# Side-chain swaps in a minibinder against a nucleotidyltransferase domain-containing protein

The target is a nucleotidyltransferase domain-containing protein.

Target sequence: MGSNPWVEFDVSACRAYLQARQEQRHQAREQRRRAALRAVRAAACSILPRFPGIRRAYLFGSVLRPGAMRASSDVDVAIEGELSAESYFALWRELERAAAGWLIDLVELDRNPRLAARVRETGELIYERSDSDAESRHCG

Starting binder: PSPMELVRDRAFLEKVLSLVEEGDEEGVKQLLVKNGVAKEEEIKKVFRKLKKLVRRAKTLEEMLKYIMAVLIETVKNN

Modelled complex:
């Protein structure tokens, strides 16, 4: 009993397979985005308290938008505060080392007033220094 | 000279700075890959860091210090 391969080949089954593959790739990208969020939030929480010149930090950009983050994307982190050049570079290196392999694009809002307005409006606050102690209320 | 010696050489750092100030990512790629300082897949990340640090610097000496620090780290990762 031979069967015609074309009788066994269903266009609907092929479409379902392709759709499942596309959904699987989408889910993988979303898992990476969520992992980046968790890694960078944890890194910021552990590191930013050691930089007393920083008052606040935010996530912004593609990491916050479903479907927008590529495998090669940087995670955008914005800070408010005053840092020397040396402290800025040290902070950037420490964030990247702690961020589980994610690249960080570290932006200073005090040097970028146009961007600062947008980030304060649409970003995710991930660190805020308390006036009465060094502990952050939104480190997590 | 070795890649590590080259990234500490002022003339080399000034050449990198010139390319960064021109926005010439391809020129930076050719220079760094040819001299064994960076791999081709690293260039986009390295160039972005260099641009941001150079724009943040207030003096030529700070610019060169930032470039050197990024390139030293890049050589060590290779």

All structures and outcomes here are computed rather than measured, so real binding may differ.

## Round 1: Lys49 to Gln and Lys52 to Leu

Both swaps remove positive charge from binder helix 4. The starting design has no reliable placement on the target, so the lysines' contacts are unknown. The variant is predicted to engage the target less strongly than the start. It can't be placed either, so contacts don't explain the drop.

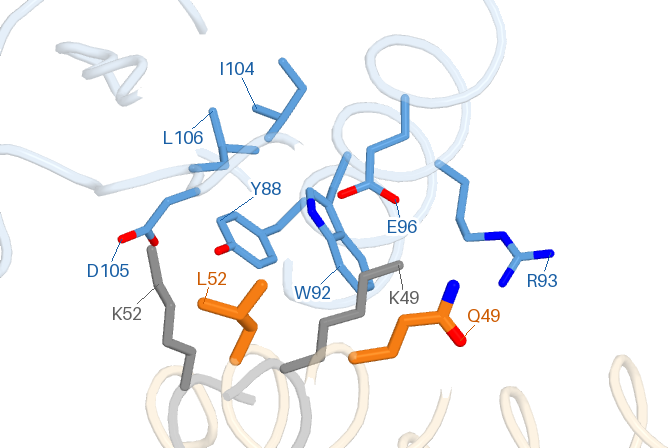
Lys49 to Gln and Lys52 to Leu near target Trp92, Glu96 and Asp105, with old side chains gray, new ones orange and target residues blue. Throughout, dashed lines are the polar contacts of just the one model drawn; the description keeps to bonds found in a majority of the models.

## Round 2: Arg48 to Met and Glu62 to Val

Again from the start, charged residues on binder helices 4 and 5 become hydrophobic. The prediction flags this pair as probably looser. There is still no dependable interface to interpret, and the start stays.

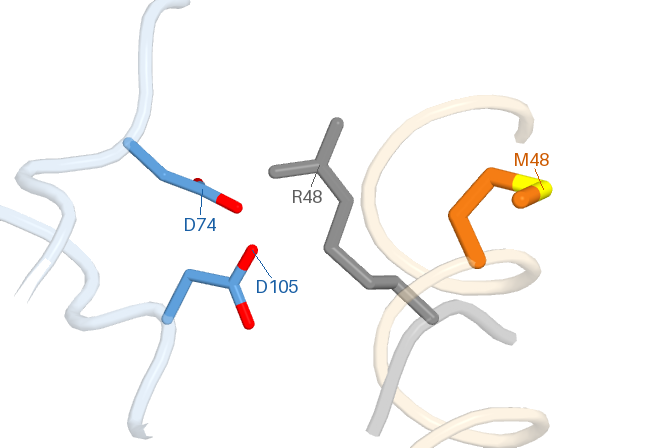
Arg48 to Met, with target Asp74 and Asp105.

## Round 3: Lys45 to Asn

A long, positive side chain on binder helix 4, with no known partner, becomes a short neutral amide. The swap improves predicted binding and gives the best design so far.

The binder now has a defined placement, with Asn45 just brushing target Leu103. So faint a contact hardly explains the gain; shedding lysine's length or charge may matter more.

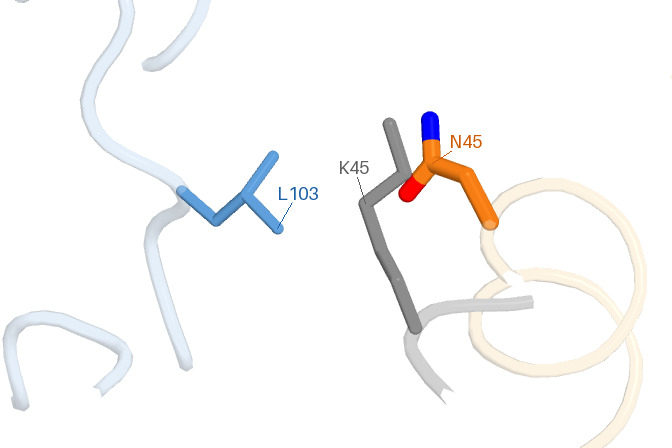
Lys45 to Asn beside target Leu103.

## Round 4: Tyr66 to Glu

Tyr66, on binder helix 5, rests against target Ala85 and hydrogen-bonds to its backbone. With Glu introduced, predicted affinity falls sharply, and the placement becomes uncertain. Glutamate probably can't match the ring's reach or packing, and partly burying its charge would be costly.

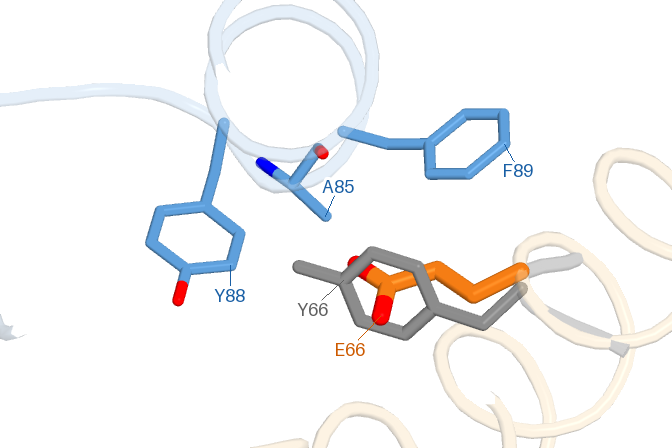
Tyr66 to Glu, laid onto the earlier pose, with target Ala85, Tyr88 and Phe89.

## Round 5: Lys49 to Ile and Leu53 to Tyr

On binder helix 4, Lys49 lies against target Trp92 and forms a salt bridge with Glu96. Binder Leu53 nestles among target Tyr88, Phe89 and Trp92. The pair comes out as strongly affinity-lowering in the prediction.

No clear binding mode remains. The lost salt bridge or a tyrosine crowding the aromatic patch could be responsible, but this round can't separate them.

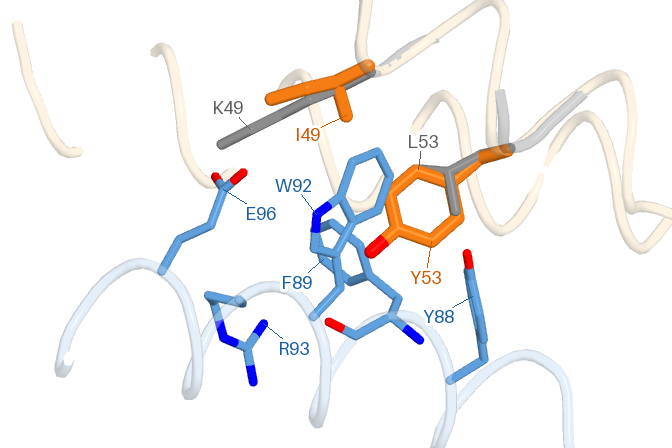
Lys49 to Ile and Leu53 to Tyr, overlaid on the earlier pose, with target Tyr88, Phe89, Trp92 and Glu96.

## Round 6: Arg56 to Val

Arg56, on binder helix 4, pairs with target Glu108, hydrogen-bonds to the backbone of target Leu83, and leans on target Tyr88 and the like-charged Arg111. The Val variant is predicted to engage far less strongly than the best design so far, and can't be placed reliably. A short, nonpolar side chain presumably leaves those polar partners unsatisfied, and valine also suits helices poorly.

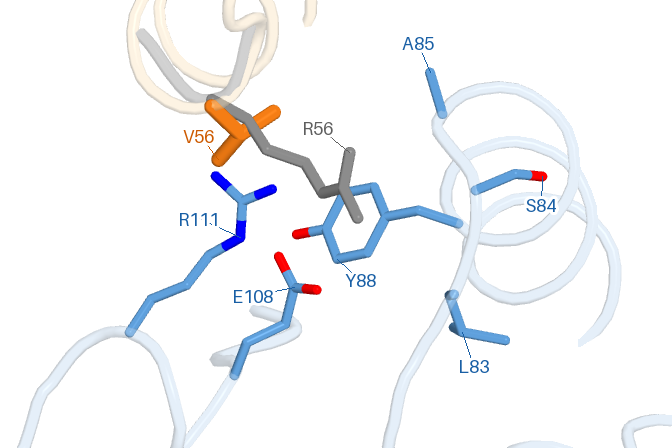
Arg56 to Val, laid onto the earlier pose, with target Leu83, Tyr88, Glu108 and Arg111.

## Round 7: Lys52 to Leu

Binder Lys52 runs along target Trp92, making a salt bridge with Asp105 and a hydrogen bond to the Leu106 backbone. The prediction flags Leu as probably much looser than the best design so far, with no settled pose. Leucine can supply hydrocarbon for packing but neither polar interaction, which suggests the charged tip matters.

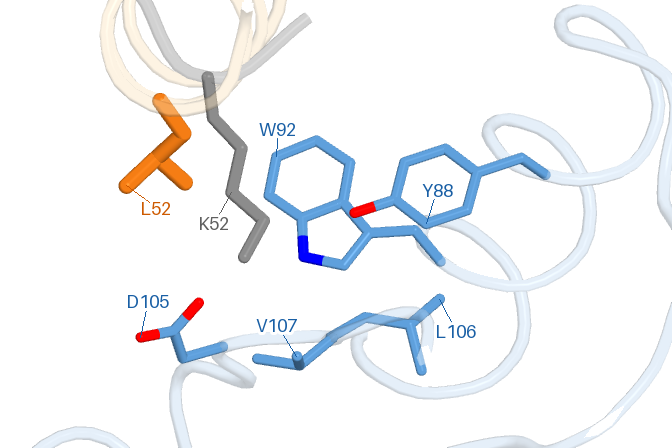
Lys52 to Leu, with target Trp92, Asp105 and Leu106.

## Round 8: Lys52 to Tyr and Arg56 to Tyr

The binder residues paired with target Asp105 and Glu108 both become aromatic. Together the swaps greatly weaken predicted binding and leave the placement unresolved. Tyrosine can hydrogen-bond but can't form a salt bridge, so lost charge is a plausible cause, as is added bulk. Neither swap can be blamed individually.

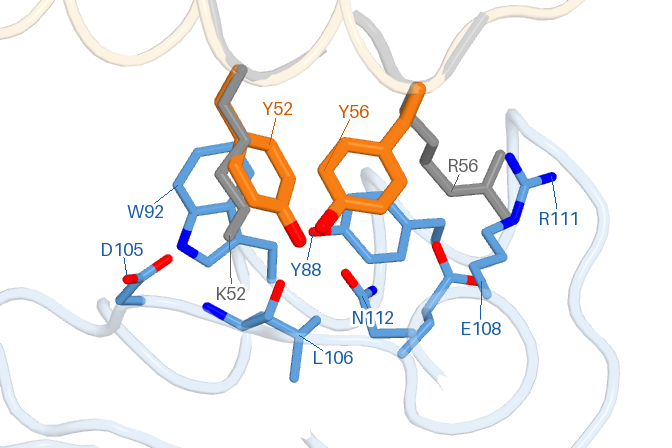
Lys52 to Tyr and Arg56 to Tyr, overlaid on the earlier pose, with target Trp92, Asp105, Glu108 and Arg111.

## Round 9: Arg48 to Ala

Binder Arg48 bridges target Asp74 and Glu96, and also reaches the target's Leu103 and Ile104 backbone. With Ala introduced, computed affinity falls, and the pose is no longer trustworthy. A methyl group is probably too little to engage this polar site, so the Asn45 design remains the base.

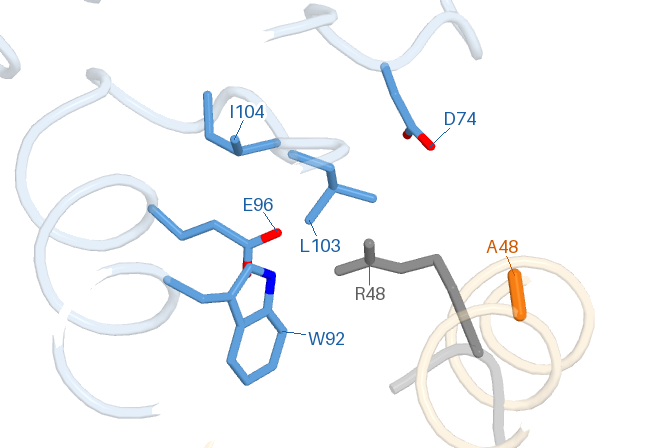
Arg48 to Ala, with target Asp74, Glu96, Leu103 and Ile104.

## Round 10: Arg48 to His and Leu53 to Ile

The same bridging arginine becomes histidine, while binder Leu53, against target Tyr88, Phe89 and Trp92, becomes its beta-branched isomer. This variant is predicted to engage the target far more strongly, and both swaps are carried forward with Asn45.

The pose shifts. His48 hydrogen-bonds to target Asp74, and Ile53 sits against target Phe89. Elsewhere, binder Lys52 gains a salt bridge to target Asp74, binder Arg56 gains one to target Asp105, and binder Tyr66 hydrogen-bonds to target Glu108. The benefit may come from this reseating against the target's acidic residues, though neither swap can take the credit alone.

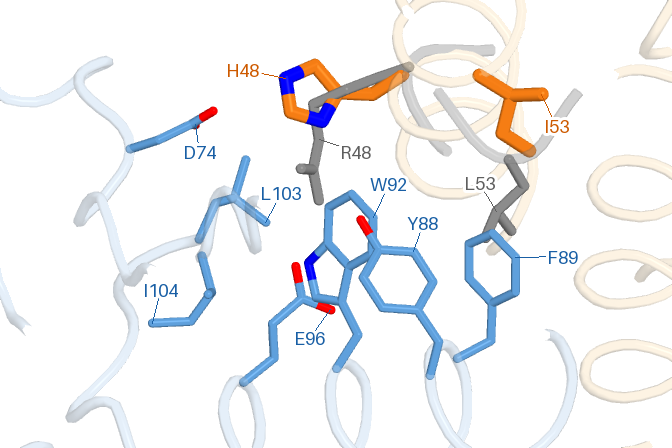
Arg48 to His and Leu53 to Ile, with target Asp74, Tyr88, Phe89 and Trp92.

## Round 11: Lys52 to Gln

Binder Lys52 now pairs with both Asp74 and Asp105 of the target while still lying along Trp92. Gln is predicted to be strongly affinity-lowering, and its contacts can't be assigned. Glutamine is polar but neutral and shorter, so the two aspartates probably call for a positive charge with lysine's reach.

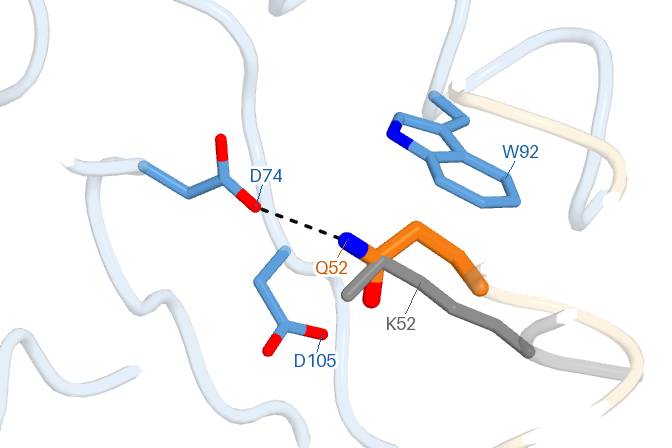
Lys52 to Gln, with target Asp74, Trp92 and Asp105.

## Round 12: Lys65 to Met

Lys65, on binder helix 5, only grazes target Ala85. The Met variant is predicted to engage far less strongly than the best design so far, and loses its defined placement. That one faint contact doesn't explain so large a loss.

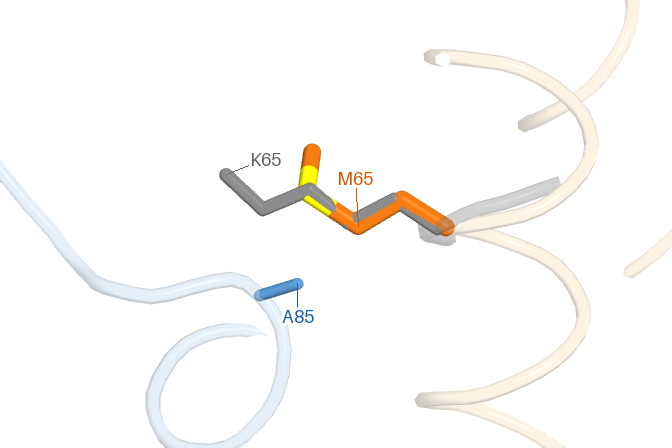
Lys65 to Met, laid onto the earlier pose, beside target Ala85.

## Round 13: Ala57 to Val

Ala57 sits in the loop between binder helices 4 and 5, without a consistent target contact. The prediction flags Val as probably indistinguishable from the best design so far, and it isn't kept. Val57 skims target Arg111 and binder Lys49 picks up packing against target Phe89, apparently too little to matter.

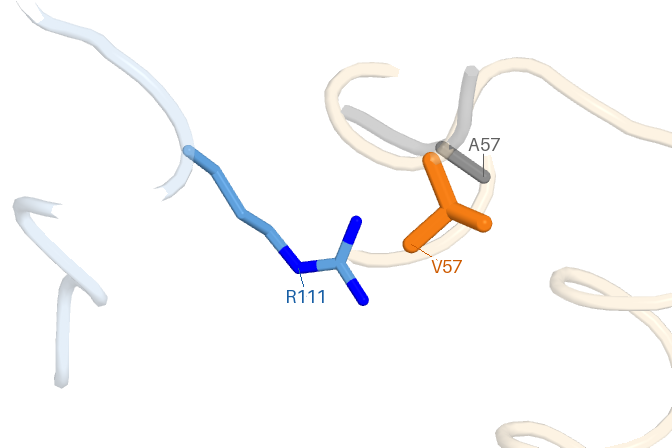
Ala57 to Val near target Arg111.

## Round 14: Asn45 to His

Binder Asn45 makes light contact with target Glu96 and Leu103. Histidine greatly weakens predicted binding, leaving no reliable pose. With both Lys and His faring worse than Asn, this position may prefer a small polar side chain, though the contacts say little about why.

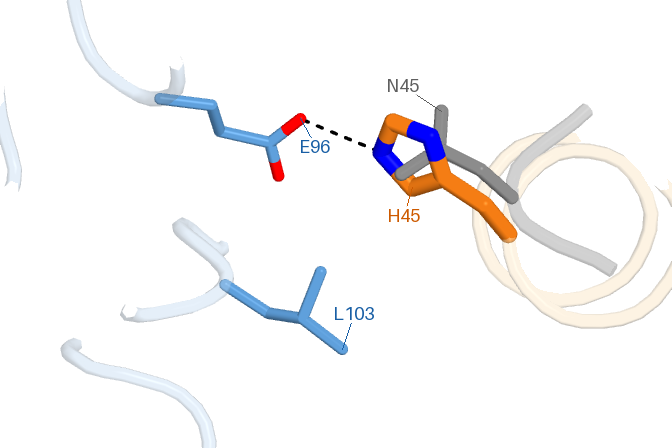
Asn45 to His, with target Glu96 and Leu103.

## Round 15: Val70 to Leu

Val70, on binder helix 5, rests against target Phe89. With Leu introduced, predicted affinity rises, and this becomes the best design so far.

Leu70 meets the same ring, and binder Glu42 gains a salt bridge with target Arg93. Leucine reaches farther and favors helices more than valine does, so it may fit Phe89 more snugly or steady helix 5.

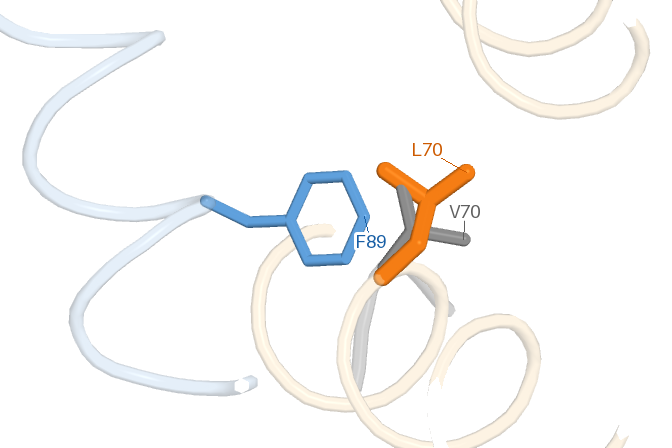
Val70 to Leu beside target Phe89.

## Round 16: Lys49 to Glu

This reverses the charge of binder Lys49, which still lies on target Trp92 and pairs with Glu96. The variant is computed to be strongly affinity-lowering, and its placement is uncertain. Attraction to target Glu96 has probably turned into repulsion.

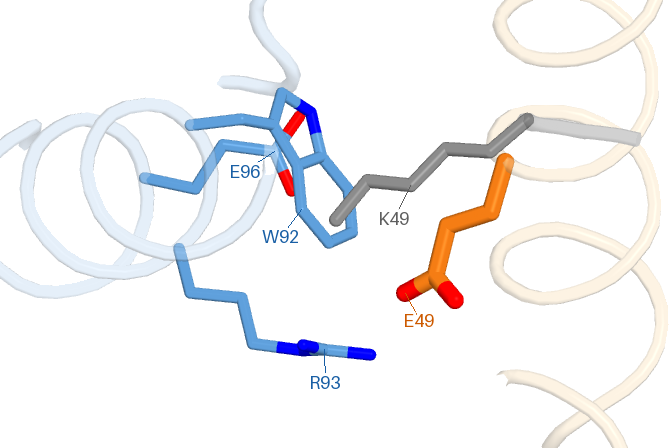
Lys49 to Glu, with target Trp92, Arg93 and Glu96.

## Round 17: Lys58 to Met and Glu73 to Lys

Binder loop residue Lys58 hydrogen-bonds to the backbone of target Arg111. Glu73, on binder helix 5, fits against target Phe89, Ala90 and Arg93, forming a salt bridge with that arginine. The variant is predicted to engage far less strongly than the best design so far.

No dependable pose emerges. Lys73 would likely repel target Arg93, but the loss of the loop's hydrogen bond may also contribute.

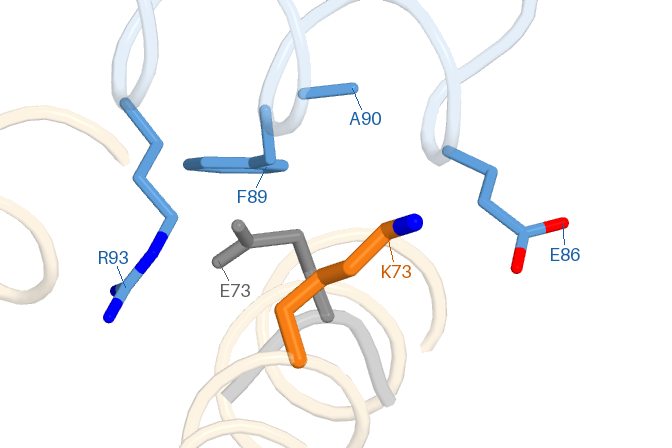
Glu73 to Lys, with target Glu86, Phe89, Ala90 and Arg93.

## Round 18: Lys76 to Asn

Lys76, near the end of binder helix 5, forms a salt bridge with target Glu86. With Asn introduced, predicted affinity holds about steady, and the swap isn't kept. Asn76 has no lasting target contact, suggesting that the bridge adds little, as is common for ion pairs at an interface's edge.

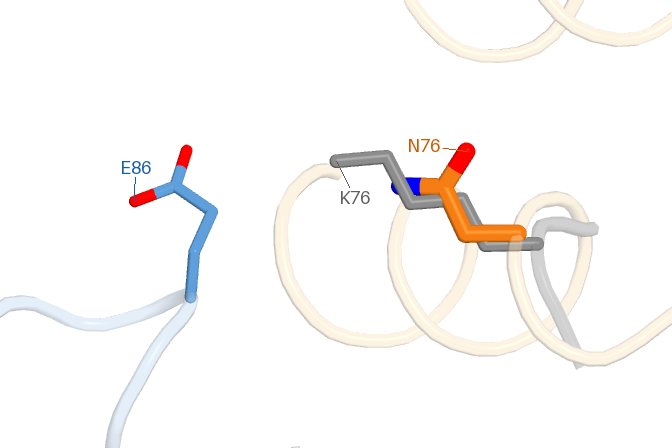
Lys76 to Asn near target Glu86.

## What this target wants from a binder

The best design overall is the round 15 variant, carrying Lys45 to Asn, Arg48 to His, Leu53 to Ile and Val70 to Leu. It is predicted to bind far better than the start, with a confidently modelled interface.

Final binder: PSPMELVRDRAFLEKVLSLVEEGDEEGVKQLLVKNGVAKEEEIKNVFHKLKKIVRRAKTLEEMLKYIMALLIETVKNN

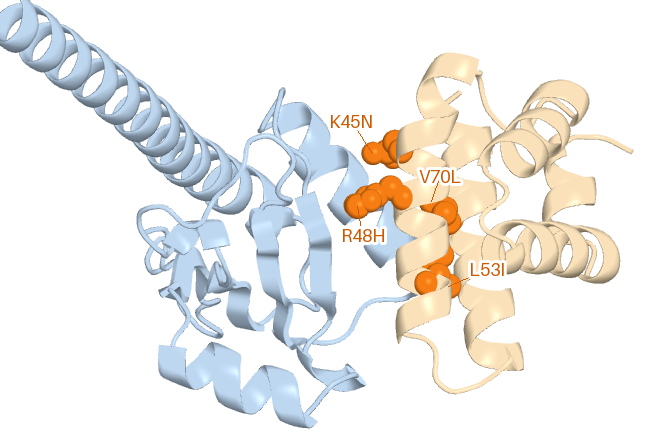
The whole final complex, with the target pale blue, the binder pale orange and side chains that differ from the start as orange spheres.

The predictions favor two binder helices covering the target's aromatic patch of Tyr88, Phe89 and Trp92. That means aliphatic side chains at binder positions 53 and 70, here Ile and Leu, against target Phe89. Binder position 66 favors Tyr, which both packs and hydrogen-bonds to target Glu108 and Arg111.

Around that patch they favor complementary charges on long side chains: binder Lys49 for target Glu96, binder Lys52 for target Asp74 and Asp105, and binder Arg56 for target Asp105. Binder Glu42 and Glu73 answer target Arg93. Compact polar residues complete the binder's face, with Asn45 hydrogen-bonding to target Glu96 and His48 to target Asp74, although His48 and Ile53 are supported only as a pair.

The predictions argue against neutralizing or reversing the binder's charges at 49, 52 and 56, and against His at 45, Ala at 48 or Glu at 66. Tyr at 53 and Lys at 73 are suspect, but appear only in double swaps. Positions 57 and 76 tolerate the changes tried. Contacts alone are an imperfect guide: the binder gives up the Lys76 salt bridge at little predicted cost, yet fares far worse when Met replaces Lys65, which scarcely reaches the target.